# A nanobody on tRNA N(3)-methylcytidine methyltransferase, mutation by mutation

The surface in question is a patch of strands and loops with a tyrosine near its middle, charged residues of both signs along one stretch, and a methionine in a loop on another. It belongs to tRNA N(3)-methylcytidine methyltransferase from Pentapetalae, an enzyme that methylates cytidine in tRNA. The binder is a nanobody, a single antibody domain that reaches its target mainly through three loops, CDR1, CDR2 and CDR3.

All structures and outcomes here come from computer prediction; no binding was measured in the laboratory.

Target sequence: MAAAISVTPLVPYNRKRRPSAVKLRCYNGVEEDRKQWEKFYKRHQNKFFKDRHYLEKDWGHYFCHPKVLLEAGCGAGNTIFPLAKKYPQLYIHACDFSHHAVTLVKSHPNFRKDQINVFVCNIAEENLCDHIMPASVDIVTLVFTLSAVSPEKMPIIIQNLGLVLKPNGHVLFRDYAIGDYAQTMLMNKNQVISENFYFRGDGTCSYYFSEDFLSRLFERAGFVVVDVNTYNKEIINRARNITMQRRWIRAVFRRP

Starting nanobody: QVQLQESGGGLVQAGGSLRLSCAASGRTSDIIFMGWFRQAPGKEREFVATINLRVDNTYYTDSVKGRFTISRDNAKNTVYLQMNSLKPDDTAVYYCAATDTARGAPYRESGYDYWGQGTQVTVSS

A model of the two together, with the target as the first chain:
Amino acid sequence: MAAAISVTPLVPYNRKRRPSAVKLRCYNGVEEDRKQWEKFYKRHQNKFFKDRHYLEKDWGHYFCHPKVLLEAGCGAGNTIFPLAKKYPQLYIHACDFSHHAVTLVKSHPNFRKDQINVFVCNIAEENLCDHIMPASVDIVTLVFTLSAVSPEKMPIIIQNLGLVLKPNGHVLFRDYAIGDYAQTMLMNKNQVISENFYFRGDGTCSYYFSEDFLSRLFERAGFVVVDVNTYNKEIINRARNITMQRRWIRAVFRRP
Amino acid sequence: QVQLQESGGGLVQAGGSLRLSCAASGRTSDIIFMGWFRQAPGKEREFVATINLRVDNTYYTDSVKGRFTISRDNAKNTVYLQMNSLKPDDTAVYYCAATDTARGAPYRESGYDYWGQGTQVTVSS
Repeated sequence: MAAAISVTPLVPYNRKRRPSAVKLRCYNGVEEDRKQWEKFYKRHQNKFFKDRHYLEKDWGHYFCHPKVLLEAGCGAGNTIFPLAKKYPQLYIHACDFSHHAVTLVKSHPNFRKDQINVFVCNIAEENLCDHIMPASVDIVTLVFTLSAVSPEKMPIIIQNLGLVLKPNGHVLFRDYAIGDYAQTMLMNKNQVISENFYFRGDGTCSYYFSEDFLSRLFERAGFVVVDVNTYNKEIINRARNITMQRRWIRAVFRRP
Repeated sequence: QVQLQESGGGLVQAGGSLRLSCAASGRTSDIIFMGWFRQAPGKEREFVATINLRVDNTYYTDSVKGRFTISRDNAKNTVYLQMNSLKPDDTAVYYCAATDTARGAPYRESGYDYWGQGTQVTVSS
């Protein structure tokens, strides 16, 4: 859940910062990305994504039986803990490349060592099969994780997920969509790294997905597209007297 | 703490069957994996089979797939290993093992916290 940032902008609206070497570190997606996400979790330990209703409303039927779930990019547990509470029969693997994020999960009041196997793993660099038995996972949740990774690393990540998924297992995906308010702000501040990929002022990165790009990305890795939808929400920030059109994509992919 | 007691070992002819039982006592409500390892004379202890008690997923080493079946009885906190088509190479002390901690690699000996004393299985030709 490293990328499961609140709909309240983490992009520094009204902050003015010149591009720096931090931009390059984020883009390269290795130890520099780890350092930036470690700093993020230290600063925002109590600030987490608030809207979780889609887990029940749209995805509930994936979780209502005893299943093995992997949350790739679990962050501080904003997705896995509501799921673990609602669906106590789930057996959960959770990973993040941030040591601090994993520490937050292990120290969470609702952490259950008999239900949740949480570990540090950079899924862009390390083989998930070193941590999880191959072909053993029913469901992968990939929520605000892939957007935090440079686009050239995305195919490797999706391939890695495929190694641990069972045949007919599913990837449940939610992330930022093209046309989101935050994308426009980053473009206007000239924080572009590459097409649809931006540097944020907090040392992290964000990619904004089109349905076509996302579908092709998974299809090239051998997945079947089950569902891909973009949705919009108007968010009003009364403190700043602004109206933000937020756009997200949700998708379901199946390993044949 | 958790205590494990194996039973059901013995002497059997090649091609025969045995059923091992492992009864758990003590603080058993948190156990997530229960399974079997075996050790032949002069060899390292090796994984045989385990079951994830939360989701009922079962795992087997390749040499026993299709011949051995692991199952459980939650009412009795007991796990069974049904061993069919036994071979002399299956001769070993069979150990029950359990853990109360979620694992990604349930075939590793280091992932198990509680161990029984073992039961001898001898398969004669």

Numbering simply counts along each chain, so it will not match standard antibody schemes.

In the starting model, the nanobody's I32 and F33 (CDR1) and N52 (CDR2) all rest against the target's Y91. R54 in CDR2 forms a salt bridge with target D114, and its side chain also hydrogen-bonds to the backbone of P88 and D114. V55 lies on target P66 and K67. In CDR3, D100 pairs with target K113, A102 sits against Y91, I116 and N117, and Y107 meets M133, as does Y59 from CDR2. Each mutant below is compared with the baseline, the best design so far.

## 1. N52F

N52 sits in CDR2, where its small polar side chain lay against the target's Y91. The mutation replaced it with phenylalanine, which is larger, aromatic and nonpolar.

Computed binding went down sharply, and the baseline stayed as it was. The model could not settle on a trustworthy placement for this mutant, so there are no new contacts to interpret. A likely reason is that this spot beside Y91 favors a polar side chain over a greasy one.

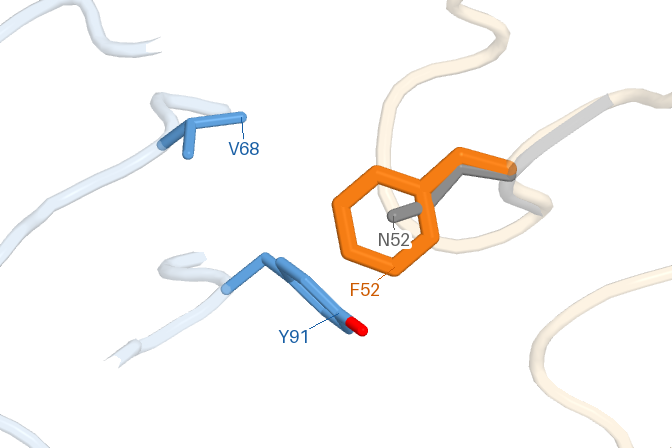
N52F laid onto the earlier design's pose, near target residues V68 and Y91, with the old side chain in gray, the new one in orange and the target in blue. These views use one predicted model apiece and draw its polar contacts as dashes; the text goes by what most predictions agree on, which may be fewer bonds.

## 2. D30S + I32V + P106S

Two of these mutations are in CDR1. D30 sat near the target's D114, an unfavorable pairing of two negative charges, and I32 rested against Y91. The third, P106S, is in CDR3, where the proline had no steady contact with the target.

The score hardly moved, and the baseline was kept. S30 only grazed D114, V32 still covered Y91 and now also met D114, and S106 brushed M133. Elsewhere, A105 gained a backbone-to-backbone hydrogen bond with target H131, while R54 came close to R112, which is also positively charged. Removing the negative charge at position 30 probably eased some repulsion, but the mutant as a whole showed no net benefit.

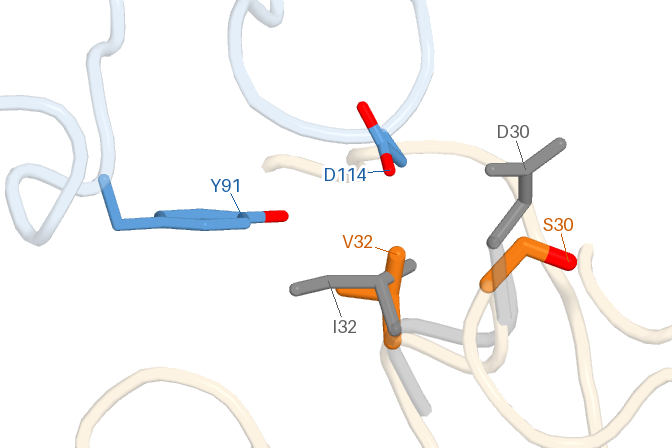
I32V and D30S in CDR1, beside target residues Y91 and D114.

## 3. N52L + L53G + E109P

Position 52 changed again, this time to leucine, which is nonpolar but not aromatic. Its neighbor L53 and the CDR3 residue E109 had no steady contact with the target; they became glycine and proline.

This mutant was far inferior by the score, so the baseline did not change. Again the model gave no placement worth reading. Glycine tends to loosen a loop and proline to stiffen one, so either could have disturbed the binder's shape, but the three mutations cannot be separated here.

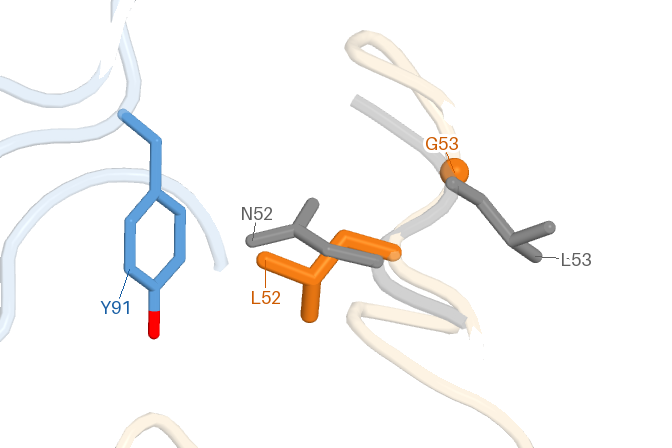
N52L and L53G laid onto the earlier design's pose, near target residue Y91.

## 4. R108N

R108, late in CDR3, made only faint contact with the target's D130. Asparagine is shorter and carries no charge.

Computed binding fell a long way, and the baseline stood. The predicted complex was too uncertain to show what N108 did. Losing a positive charge near an acidic residue may have contributed, but so slight a contact does not explain so large a drop.

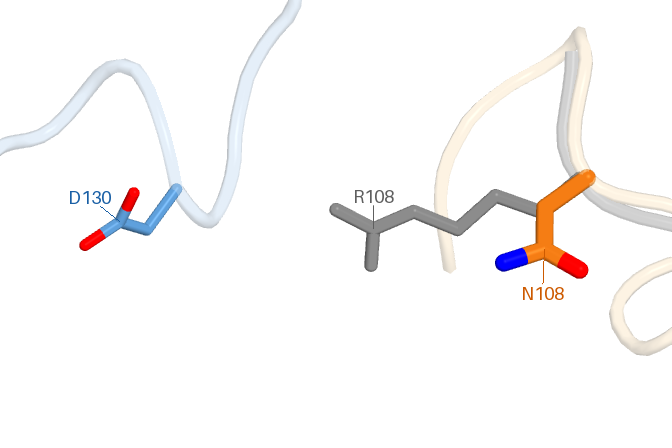
R108N laid onto the earlier design's pose, near target residue D130.

## 5. I32V + P106V + R108K

Here the CDR1 change I32V returned, away from Y91's nearest partner by only one carbon in size. P106, which had no steady contact, became valine, and R108, with its faint touch on D130, became lysine, keeping the positive charge.

The mutant was far superior by the score and became the new baseline, so V32, V106 and K108 were all carried forward. V32 rested against Y91 and D114, and V106 now lay on the target's M133. A105 gained a backbone-to-backbone hydrogen bond with H131. K108 had no steady contact, and R54 no longer lay against Q89. The nonpolar pairing of V106 with M133 is a plausible source of the gain, though the three mutations were never tested apart.

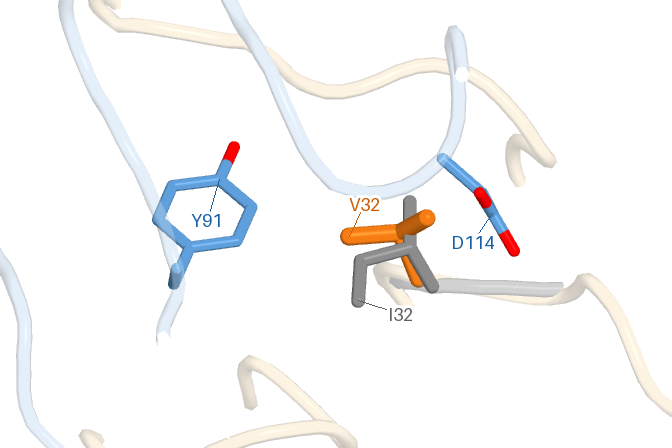
I32V beside target residues Y91 and D114.

## 6. N52L

With the new baseline in place, leucine was tried at position 52 by itself. N52 was still resting against Y91.

Computed binding went down, though not drastically, and the baseline held. L52 kept the contact with Y91, while R54 regained Q89 and Y59 reached S136. The loss therefore came despite more listed contacts. As with phenylalanine, the likely problem is giving up a polar side chain for a nonpolar one.

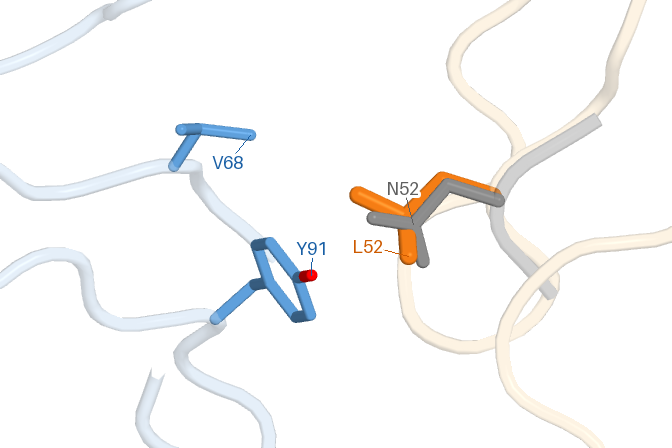
N52L near target residues V68 and Y91.

## 7. R103Q

R103 is in CDR3, and its backbone, rather than its side chain, hydrogen-bonded to the target's Y91. Glutamine is shorter and uncharged, but still polar.

By the score this mutant was inferior, and the baseline remained. The whole nanobody shifted on the target. Q103 settled against N117, and its side chain hydrogen-bonded to the backbone of V118. F47 picked up M133, and R54 made new contacts with L90 and D114. In exchange, V32 and N52 both came away from Y91. The new polar contacts probably did not make up for uncovering that large aromatic ring.

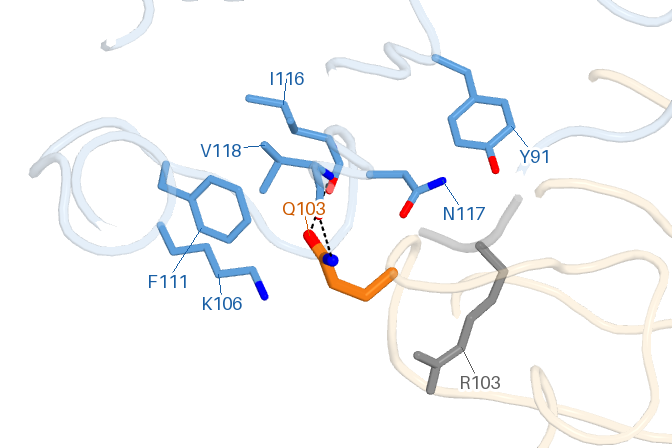
R103Q among target residues Y91, K106, F111, I116, N117 and V118.

## 8. N57S

N57, in CDR2, made only passing contact with the target's V68, S136 and K166. Serine is a smaller polar residue.

The result was about level with the baseline, which was kept. S57 had no steady contact at all. The likely reading is that there was little here to lose.

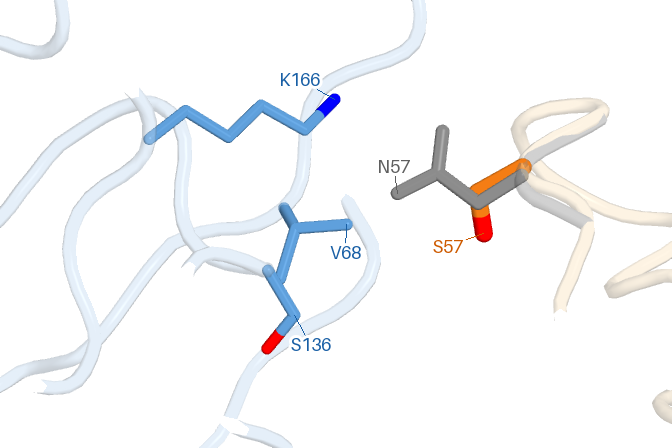
N57S near target residues V68, S136 and K166.

## 9. G104S

G104, in CDR3, has no side chain, and it joined the target's M133 through a backbone-to-backbone hydrogen bond. Serine adds a small polar group.

Computed binding dropped, and the baseline was retained. S104 did find partners: it hydrogen-bonded to N117 and to the backbone of H131, and also rested against H131. But the backbone link to M133 was gone, along with A105's hydrogen bond to H131 and V106's contact with M133. A side chain here, even a small one, seems to cost the loop its established contacts.

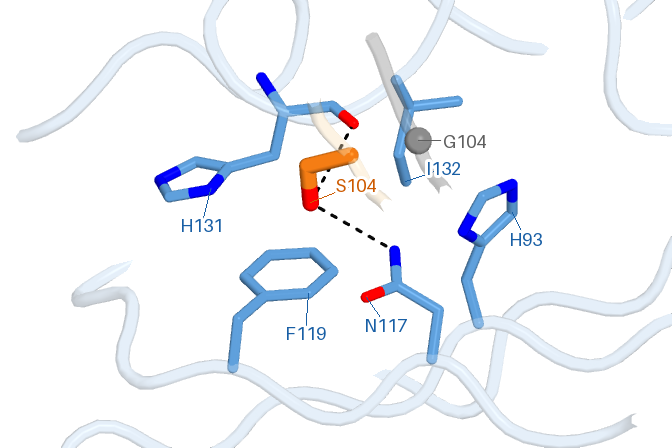
G104S among target residues H93, N117, F119, H131 and I132.

## 10. D30I + G104T + V106I

Position 104 now received threonine, bulkier than serine. D30, still near the like-charged D114, became isoleucine, and V106, resting on M133, became the slightly larger isoleucine.

The mutant was far inferior by the score, leaving the baseline in place. T104 lay against F119 and H131, but the backbone bond to M133 was lost again. I106 barely reached M133, I30 only skimmed D114, N52 left Y91, and A105 lost its bond to H131. Added bulk at 104 is a likely contributor, in line with the serine result, though the blame cannot be divided among the three.

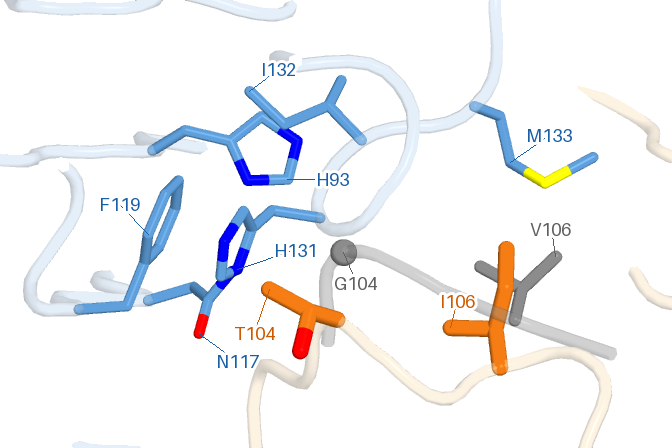
G104T and V106I among target residues H93, N117, F119, H131, I132 and M133.

## 11. A105L

A105, between G104 and V106, met the target through its backbone hydrogen bond to H131. Leucine brings a much larger nonpolar side chain.

This mutant was superior by the score, and L105 joined the baseline. The bond to H131 disappeared from the model, but L105 now lay across D130, H131, I132 and M133, and R54 regained Q89. The likely gain is nonpolar surface covered, especially at I132 and M133.

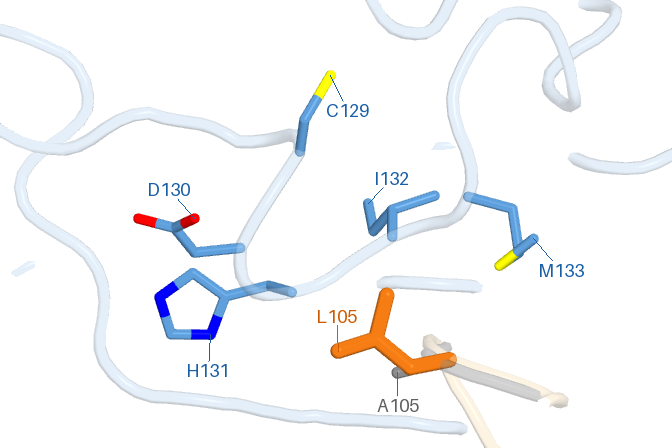
A105L among target residues C129, D130, H131, I132 and M133.

## 12. V55T

V55, in CDR2, rested on the target's P66 and K67. Threonine is close to valine in size but swaps a methyl group for a hydroxyl.

Computed binding fell steeply, and the baseline was unchanged. The model offered no reliable pose. Since size hardly changed, the added polarity is the likelier culprit, although the severity is more than two contacts readily explain.

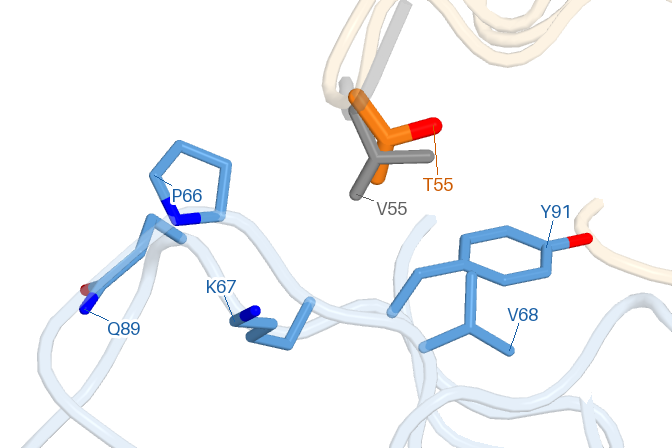
V55T laid onto the earlier design's pose, near target residues P66, K67, V68, Q89 and Y91.

## 13. L105P + V106S + G111A

This mutant altered the newly added L105, which covered D130, H131, I132 and M133, and V106, which lay on M133. G111, farther along CDR3, had no steady contact with the target.

It was far inferior by the score, and the baseline stayed. P105 kept only D130 and H131, S106 merely brushed M133, and A111 touched nothing steadily. Backbone hydrogen bonds from R103 to Y91 and from G104 to M133 were lost, as was N52's contact with Y91. Less nonpolar cover around M133 probably hurt, but the three changes came as a set.

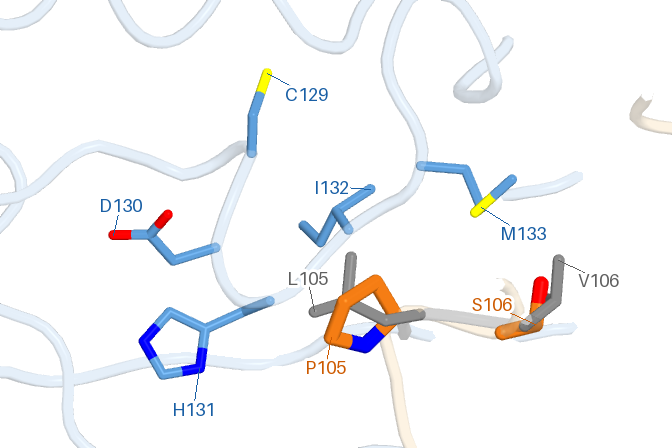
L105P and V106S among target residues C129, D130, H131, I132 and M133.

## 14. A102G

A102, in CDR3, rested against Y91, I116 and N117 and shared a backbone-to-backbone hydrogen bond with K113. Glycine removes its single methyl group.

Computed binding collapsed well below the baseline, which was kept. No dependable pose emerged. Losing the methyl group leaves less nonpolar contact and a more flexible loop, either of which may have contributed.

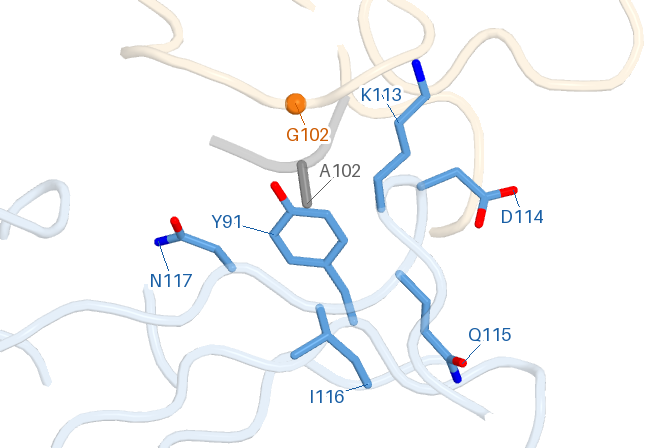
A102G laid onto the earlier design's pose, near target residues Y91, K113, D114, Q115, I116 and N117.

## The final design

The best design overall is the mutant from trial 11. It differs from the start by I32V, A105L, P106V and R108K, and is predicted to bind far better than the starting nanobody.

Final nanobody: QVQLQESGGGLVQAGGSLRLSCAASGRTSDIVFMGWFRQAPGKEREFVATINLRVDNTYYTDSVKGRFTISRDNAKNTVYLQMNSLKPDDTAVYYCAATDTARGLVYKESGYDYWGQGTQVTVSS

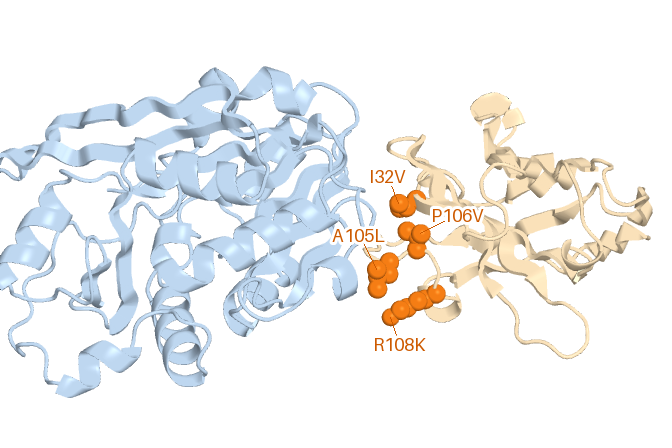
The whole final complex, with the target in pale blue, the binder in pale orange and the side chains that differ from the start as orange spheres.

## What this target wants from a binder

The predictions favor a binder that covers the target's Y91 and M133 together. Around Y91, they favor a small polar residue at position 52, where asparagine outscored both phenylalanine and leucine, and alanine rather than glycine at 102. Valine at 32 works, though it was never tested alone.

Near M133, they favor a nonpolar CDR3 tip. Leucine at 105 beat alanine in a clean comparison. Valine at 106 looks helpful, but every test there included other mutations. Position 104 is best left as glycine: serine alone did worse, and threonine did badly in company.

At 55, valine is favored over threonine. Position 103 prefers arginine to glutamine, and 108 seems to want a positive charge, since lysine was accepted within a successful set while asparagine failed alone. Position 57 looks tolerant. The charge pairs from R54 to target D114 and from D100 to target K113 persist in the final model, and are sensible to keep, though neither residue was tested.

What to avoid, on this evidence, is nonpolar bulk at 52, any side chain at 104 and added polarity at 55. D30 remains an open question: it sits near a like charge, but its replacements were only tried alongside other changes.